Mutation trials on a minibinder against an ArsR-type helix-turn-helix protein

Target, an HTH arsR-type domain-containing protein from the Patescibacteria group: MDEKELEKILKAFSNRRRILMLKILKKRNKISMGNMASQIKLSFRSTSKHFSILYTVGIVDREQHGLTMYYSLSSKPSSIISQILSII

Starting binder: SSPIEMIKKILDILKDIFEILAEQSGGSKDSKKAILKLFKHFAKILVKEEKKSHDFDDEDLEELDDLLDDFFDFLEDFLEDEEDEDKKKKKK

This is the structural model for those sequences.
Amino acid sequence: MDEKELEKILKAFSNRRRILMLKILKKRNKISMGNMASQIKLSFRSTSKHFSILYTVGIVDREQHGLTMYYSLSSKPSSIISQILSII
Amino acid sequence: SSPIEMIKKILDILKDIFEILAEQSGGSKDSKKAILKLFKHFAKILVKEEKKSHDFDDEDLEELDDLLDDFFDFLEDFLEDEEDEDKKKKKK
């Protein structure tokens, strides 16, 4: 077990805004950066930072379509990520 | 940091996640029970794997058991405090 990697993953879950974002992604499959920012009532910059944290540890995937970035839950989450997502 | 300090950090982060999820469960007793079971399991596995990965002496092993017990008590106390707050709201 890599404790430092585990710490990073768990810290990514340890935020009320990021948990809300993940609840939204569970219902919507995929969402643009702008639509997420509107739904959680945060700036584009703050929302982008949250998505970057989630992306870096493998909780979400991203895909660019033209000028728009879309996010979705990871298609191949690690075991700990899958287990926490299952109860959000 | 030492292995015990890292375990303390991870358990503290688990407490933070637990609080968020328990508060957001919408008062569902089944959801809170499932979250409790899962987080107890995470802590047990963490401590078990750390005991295998390091040469802890008897004093360290006792401290790890105490940390695990304290973690379980925290989770259970948090849910009891939420239950007491719900009873207060109903008695209004």
């Amino acid at each position: 077990m890599d404790e430092k990697e585990l710490e990073k993953i768990l810290k990514a879950f340890s935020n009320r805004r990021r948990i809300l974002m993940l609840k939204i992604l569970k219902k919507r499959n995929k969402i643009s950066m702008g639509n997420m920012a509107s739904q959680i009532k945060l700036s584009f910059r703050s929302t982008s930072k949250h998505f970057s944290i989630l992306y870096t540890v493998g909780i979400v995937d991203r895909e660019q379509h033209g000028l728009t970035m879309y996010y979705s839950l990871s298609s191949k989450p690690s075991s700990i990520i899958s287990q926490i997502l299952s109860i959000i | 940091s030492s292995p015990i300090e890292m375990i303390k950090k991870i358990l503290d982060i688990l407490k933070d996640i637990f609080e968020i999820l328990a508060e957001q469960s919408g008062g569902s007793k089944d959801s809170k029970k499932a979250i409790l079971k899962l987080f107890k399991h995470f802590a047990k596995i963490l401590v078990k794997e750390e005991k295998k990965s390091h040469d802890f002496d008897d004093e360290d092993l006792e401290e790890l058991d105490d940390l695990l017990d304290d973690f379980f008590d925290f989770l259970e106390d948090f849910l009891e405090d939420e239950e007491d707050e719900d009873k207060k709201k109903k008695k209004k």

The site was a mostly helical surface where target Leu6, Leu10, Phe13, Ile19, Ile80, Ile84 and Ile87 formed a hydrophobic patch, bordered by Glu3, Arg16 and Lys23. The binder covered it with helices 1 and 2. All structures and binding effects here were computed, and none was measured. Each trial mutated the best design so far, called the reference, which was initially the starting binder.

Trial 1. Ile17Val, Leu21Ile and Glu23Ile, all in helix 1, were expected to reduce affinity greatly. The shorter Val17 no longer reached target Leu10, and Ile21 traded target Ile19 for Ile88. Uncharged Ile23 lost the salt bridge to target Arg16. Both packing and charge pairing may have suffered, and the reference stayed.

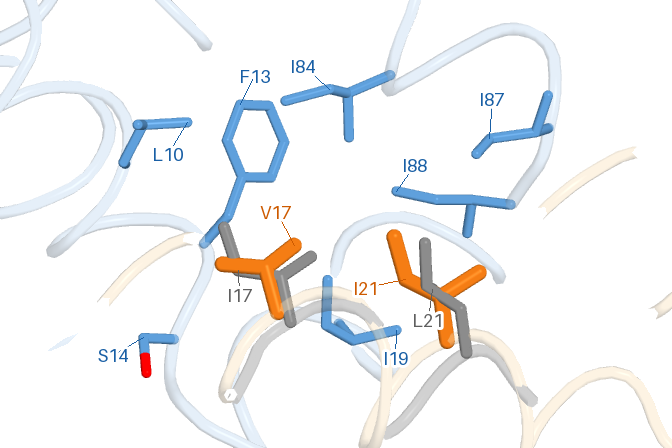
Ile17Val and Leu21Ile near target Leu10, Phe13, Ile19 and Ile87, with old side chains gray, new ones orange and target residues blue. Each close-up shows one of several predicted models, with close polar atoms joined by dashes; the text goes by what most predictions agree on, which may be fewer bonds.

Trial 2. Glu5Asp, Leu46Val and Glu62Lys were expected to leave affinity about the same, and were not kept. Binder positions 5 and 62 had no steady target contact, while Val46 in helix 2, like the leucine before it, only grazed target Met1 and Leu6.

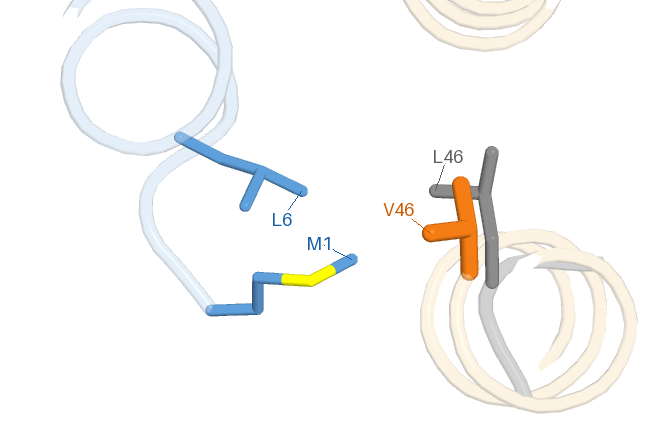
Leu46Val beside target Met1 and Leu6.

Trial 3. With Leu14Lys, Ile20Thr and Glu23Asp, affinity was expected to fall sharply. The variant could not be placed reliably and was dropped. Binder Leu14 had rested on target Leu10, and Ile20 on target Ser14, Asn15, Arg16 and Ile19, so charged or polar replacements probably fitted poorly.

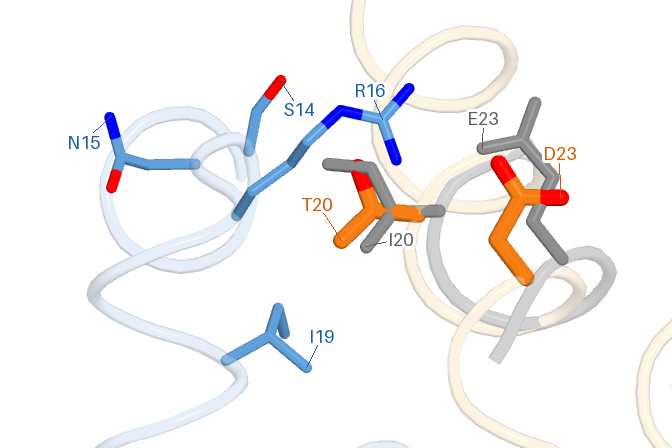
Ile20Thr and Glu23Asp overlaid on the earlier pose, near target Ser14, Asn15, Arg16 and Ile19.

Trial 4. Asp16Ser, Glu23Tyr and His41Ser were expected to reduce affinity substantially, and were discarded. No dependable binding arrangement emerged. Binder Asp16 and His41 had only brushed target Ser14 and Gln83, respectively, making removal of the charge opposite target Arg16 the likeliest cause.

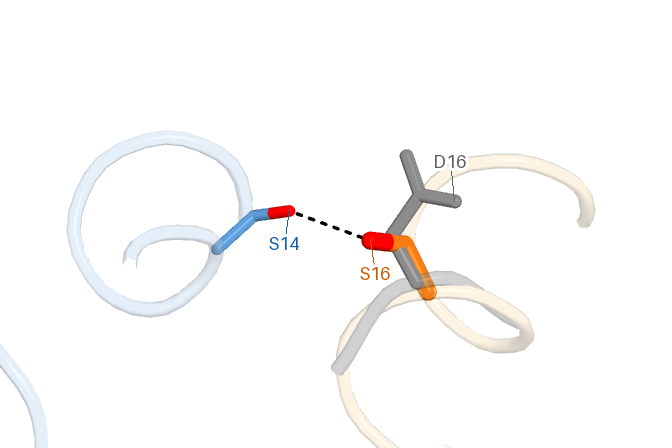
Asp16Ser beside target Ser14.

Trial 5. A reduction in affinity was expected from Ile17Val, Ile20Val and Glu50Met. Val17 again lost target Leu10, Val20 lost target Ser14 and Asn15, and binder Gln24 let go of target Lys23. Met50 removed a like-charge pairing with target Glu3, but any relief apparently fell short of these losses. The reference held.

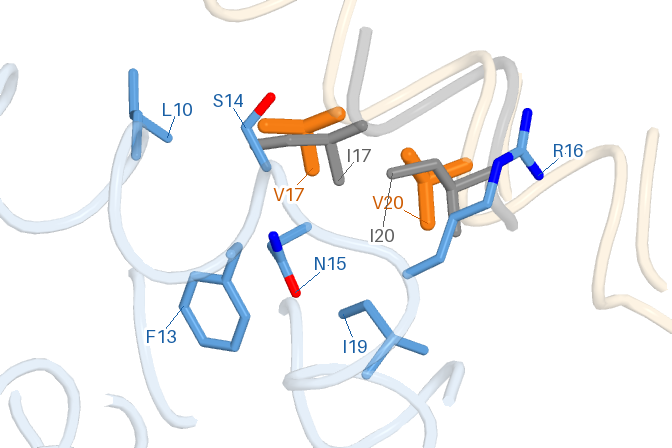
Ile20Val and Ile17Val near target Leu10, Phe13, Ser14, Asn15, Arg16 and Ile19.

Trial 6. Asp16Glu, Glu23Asp and Leu46Arg were expected to reduce affinity markedly, and were set aside. Glu16 hydrogen-bonded to target Ser14, Asp23 kept the bridge to target Arg16, and Arg46 formed one with target Glu3. These contacts did not explain the result, although packing was lost elsewhere, including binder Ile35 against target Ile87.

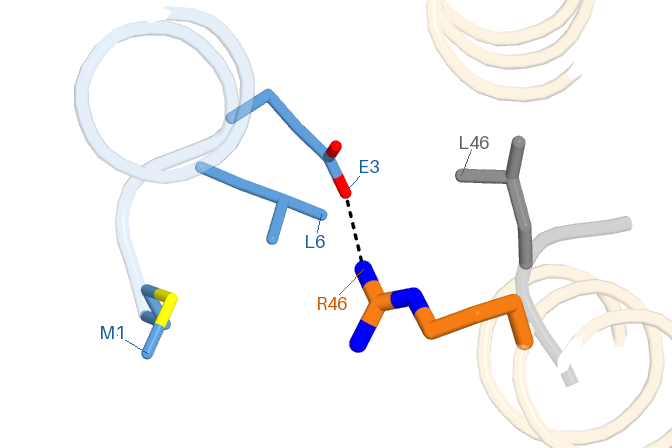
Leu46Arg near target Met1, Glu3 and Leu6.

Trial 7. Ile17Val, Leu21Met and Glu23Asp were expected to bring a large drop in affinity, and were not retained. The binder's placement became uncertain. Shortening two side chains while swapping the leucine on target Ile19 and Ile87 for flexible methionine may have loosened helix 1.

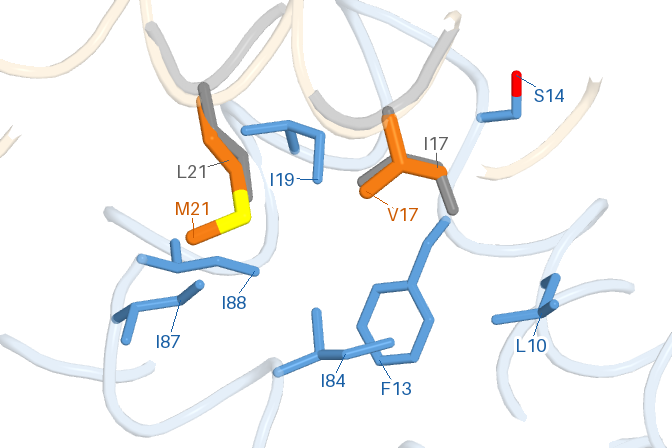
Ile17Val and Leu21Met overlaid on the earlier pose, near target Leu10, Phe13, Ile19 and Ile87.

Trial 8. For Ile13Asn, Ile17Ser and Phe39Val, the expectation was much lower affinity. No trustworthy complex was obtained, and the reference stayed. The binder isoleucines had both covered target Leu10, and Phe39 had met target Ile87. Polar or smaller replacements probably left this nonpolar surface poorly covered.

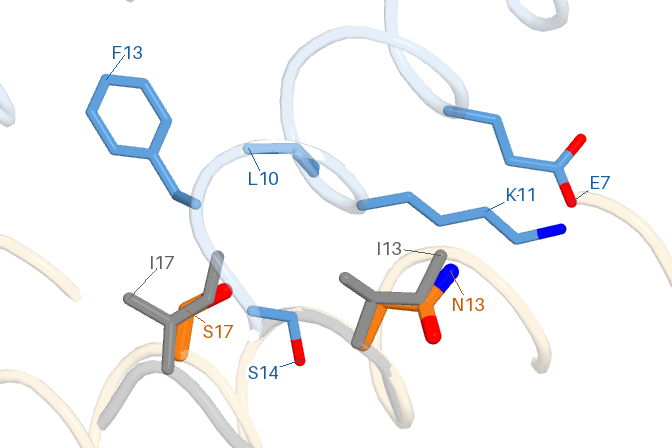
Ile13Asn and Ile17Ser overlaid on the earlier pose, near target Leu10, Lys11, Phe13 and Ser14.

Trial 9. Leu14Met, Asp69Glu and Glu82Tyr were expected to reduce affinity, and were dropped. Met14 still lay against target Leu10, and binder positions 69 and 82 made no steady target contact before or after. The contacts offered no clear explanation.

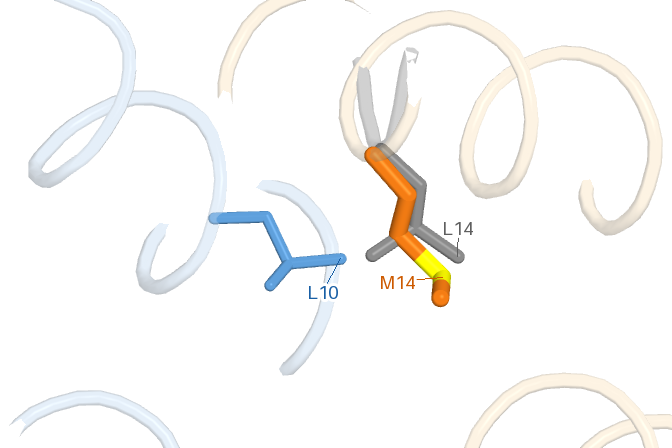
Leu14Met beside target Leu10.

Trial 10. Affinity was expected to decline steeply with Lys9Val, Leu14Ser and Gln24Glu, which were not kept. The binding geometry was unreliable. Binder Lys9 had only skimmed target Glu7, and Gln24 had hydrogen-bonded to target Lys23. Glutamate could in principle pair with that lysine, so putting small, polar serine opposite target Leu10 seemed the likelier problem.

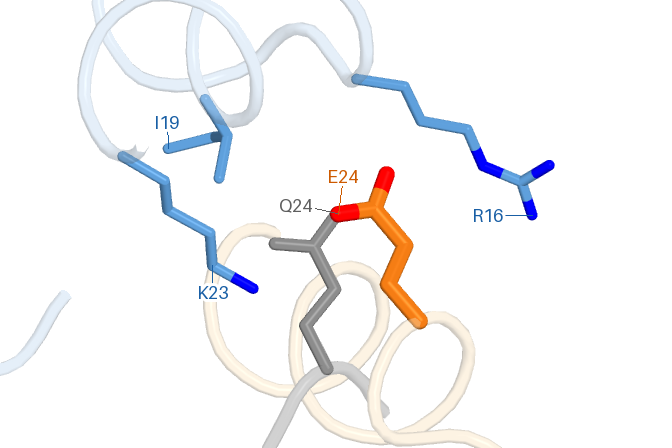
Gln24Glu near target Arg16, Ile19 and Lys23.

Trial 11. Leu21Arg, Leu46Phe and Glu49Ile were expected to reduce affinity greatly. Arg21 hydrogen-bonded to the backbone of target Ile88, but gave up target Ile19 and Ile87 and brought positive charge close to target Lys23, probably a poor exchange. Phe46 reached target Leu6, while Ile49 lost target Met1. The reference was unchanged.

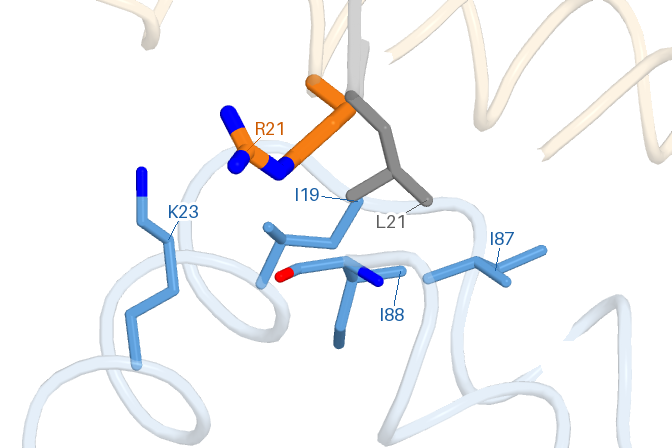
Leu21Arg among target Ile19, Lys23, Ile87 and Ile88.

Trial 12. Phe42Met, Ser53Lys and His54Tyr were expected to enhance affinity, and this variant became the reference. Met42 kept target Ile80 and Ile84 but lost Gln83. In helix 2, Ser53 had made no steady contact, whereas Lys53 formed a salt bridge with target Glu3 and a hydrogen bond to the backbone of target Met1. In the adjoining loop, Tyr54 hydrogen-bonded to the same glutamate, which His54 had scarcely reached. Giving that carboxylate complementary partners plausibly helped, though no mutation was tested alone.

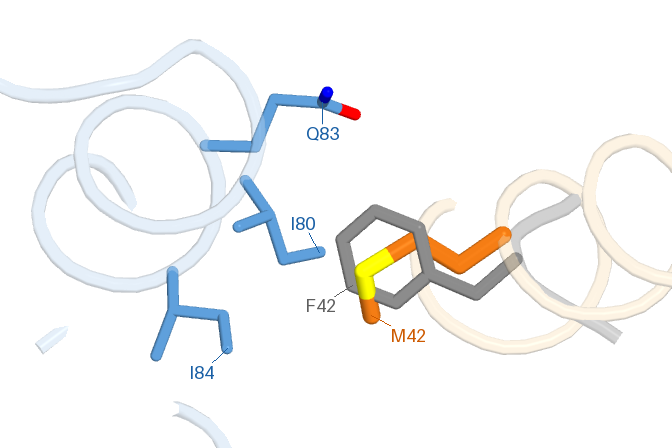
Phe42Met beside target Ile80, Gln83 and Ile84.

Trial 13. Little change in affinity was expected from Ala34Lys, Asp70Asn and Lys92Gln. None of these binder positions touched the target steadily before or after, which probably explained the tolerance. The trial 12 design remained the reference.

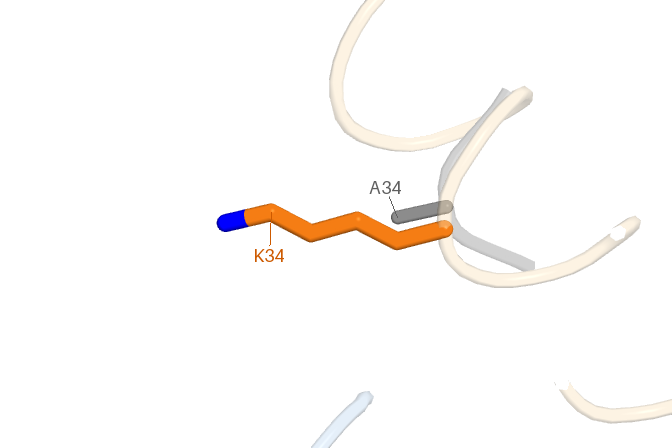
Ala34Lys, with no target residue close enough to be drawn.

Trial 14. Met6Phe, Ile17Arg and Glu23Lys were expected to reduce affinity severely, and were discarded. The binder shifted on the target, and Phe6 added contact with target Glu7. Arg17 hydrogen-bonded to the backbone of target Lys11, but left target Leu10 and Phe13 and approached target Arg18. The new binder Lys23 could not bridge to target Arg16. Positive charges probably suited this basic stretch poorly.

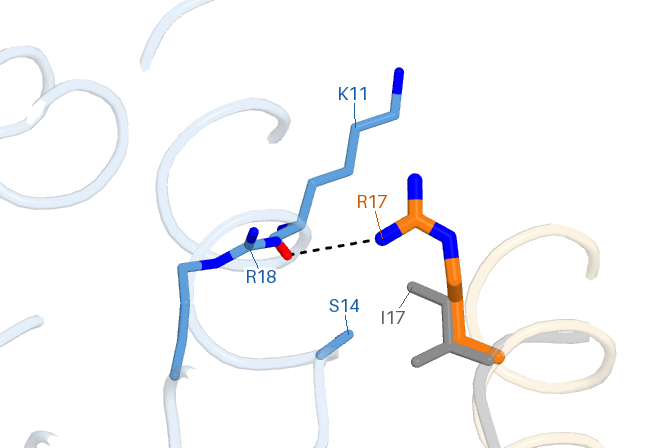
Ile17Arg near target Lys11, Ser14 and Arg18, with the old binder overlaid on the new pose.

Trial 15. A large loss of affinity was expected for Ile35Tyr, Glu50Tyr and Lys53Met. Tyr35 stayed on target Ile87, and Tyr50 replaced a like-charge pairing with a hydrogen bond to target Glu3. Met53 lay against target Met1 and Glu3 but lacked the lysine's salt bridge and hydrogen bond, a possible cause. The reference stood.

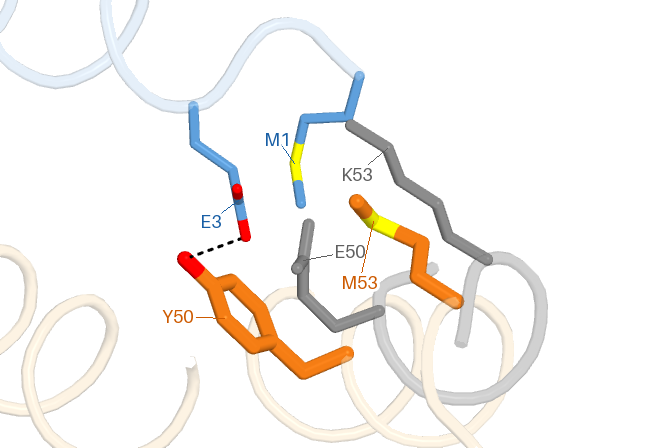
Glu50Tyr and Lys53Met beside target Met1 and Glu3.

Trial 16. Lys9Tyr, Ile10Phe and Met42Tyr were expected to reduce affinity considerably, and were not adopted. Tyr9 hydrogen-bonded to target Glu7 and Lys11, and Phe10 also reached target Glu7. However, Tyr42 traded target Ile84 for Gln83, and binder Tyr54 lost its bond to target Glu3. The added rings may have disturbed the fit.

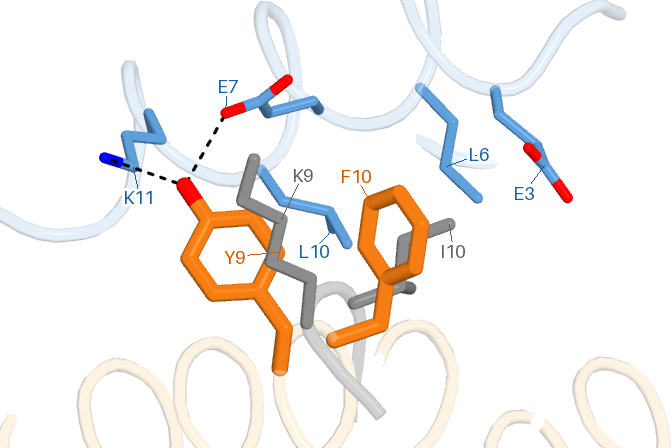
Ile10Phe and Lys9Tyr near target Glu3, Leu6, Glu7, Leu10 and Lys11.

Trial 17. With Leu14Ile, Glu23Gln and Phe39Trp, a major reduction in affinity was expected, so the reference stayed. Ile14 kept target Leu10, but neutral Gln23 lost target Arg16. Trp39 met target Leu10, Ile80 and Ile84 instead of Ile87, and binder Leu21, Leu38 and Met42 each lost packing, suggesting crowding by the larger ring.

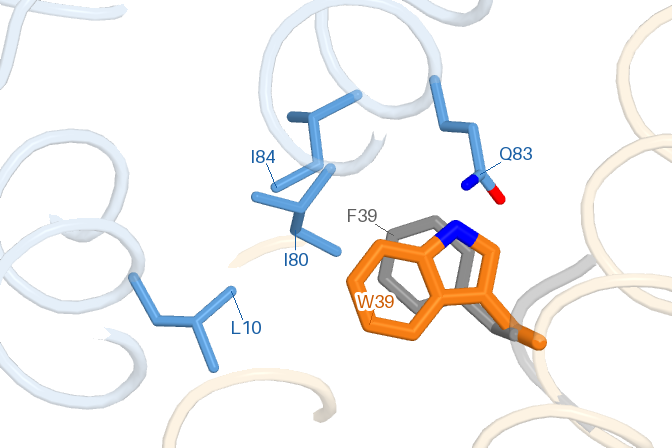
Phe39Trp near target Leu10, Ile80, Gln83 and Ile84, with the old binder overlaid on the new pose.

Trial 18. Leu46Ala, Lys53Ser and Tyr54Met were expected to reduce affinity sharply, and were dropped. None of the new side chains held a steady target contact. The salt bridge and hydrogen bond to target Glu3 both disappeared, supporting the inference that they had contributed in trial 12.

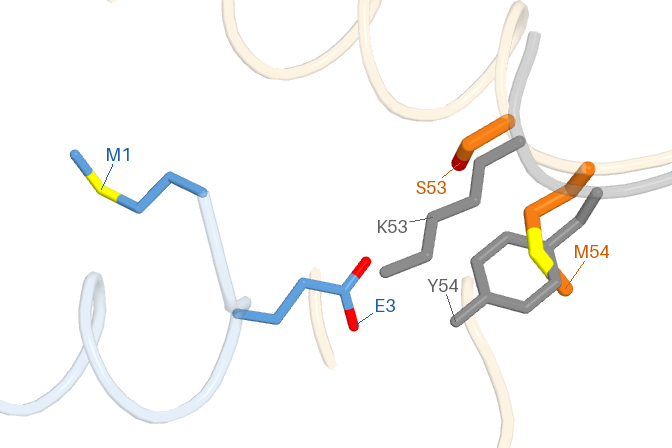
Lys53Ser and Tyr54Met near target Met1 and Glu3.

Trial 19. Enhanced affinity was expected from Ile13Leu, Met42Leu and Leu46Phe, and all were carried forward. Leu13 added target Glu7 to its packing on Leu10 and Lys11, while Leu42 kept target Ile80 but lost Ile84. Phe46 settled against target Leu6, and binder Ile10 moved from target Glu3 onto Glu7 and Leu10. Fuller coverage of the target's first helix may have helped. Phe46 had made the same contact in trial 11, so it did not ensure a gain.

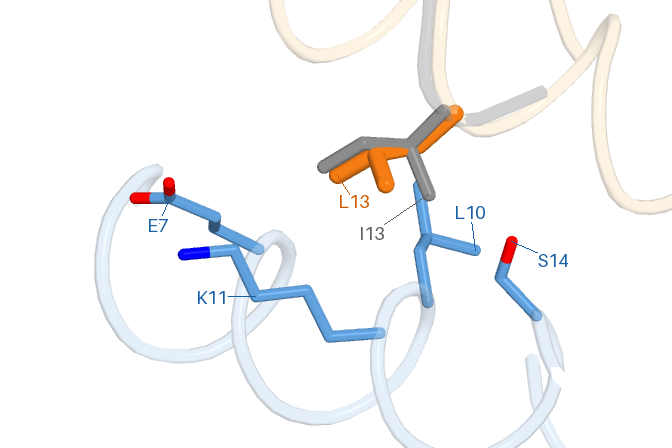
Ile13Leu near target Glu7, Leu10, Lys11 and Ser14.

The best design overall came from trial 19. It differed from the start by Ile13Leu, Phe42Leu, Leu46Phe, Ser53Lys and His54Tyr, had a confidently modelled interface, and was expected to have much higher affinity.

Final binder: SSPIEMIKKILDLLKDIFEILAEQSGGSKDSKKAILKLFKHLAKIFVKEEKKKYDFDDEDLEELDDLLDDFFDFLEDFLEDEEDEDKKKKKK

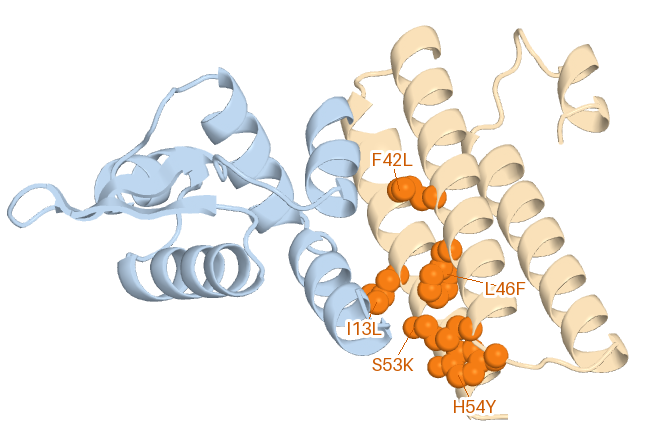
The final complex, with the target pale blue, the binder pale orange and side chains that differ from the start as orange spheres.

Although mutations were only tested in groups, the predictions favored a well-fitted hydrophobic face with complementary charges at its edges. In binder helix 1, this meant Ile10, Leu13, Leu14 and Ile17 around target Leu10, Ile20 and Leu21 around target Ile19, and Glu23 opposite target Arg16. In helix 2, it meant Ile35, Leu38 and Phe39 on target Ile87, leucine or methionine at 42 on target Ile80, and Phe46 on target Leu6. At target Glu3, they favored a positive side chain at binder position 53 together with a hydrogen-bond donor such as Tyr54.

The predictions disfavored variants with shorter, polar or charged residues in the hydrophobic face of helix 1, larger rings at binder positions 10, 35 or 39, or positive charges facing target Arg16, Arg18 or Lys23. Every variant that replaced binder Glu23 fared far worse, even with aspartate, and extra polar contacts did not reliably offset lost packing.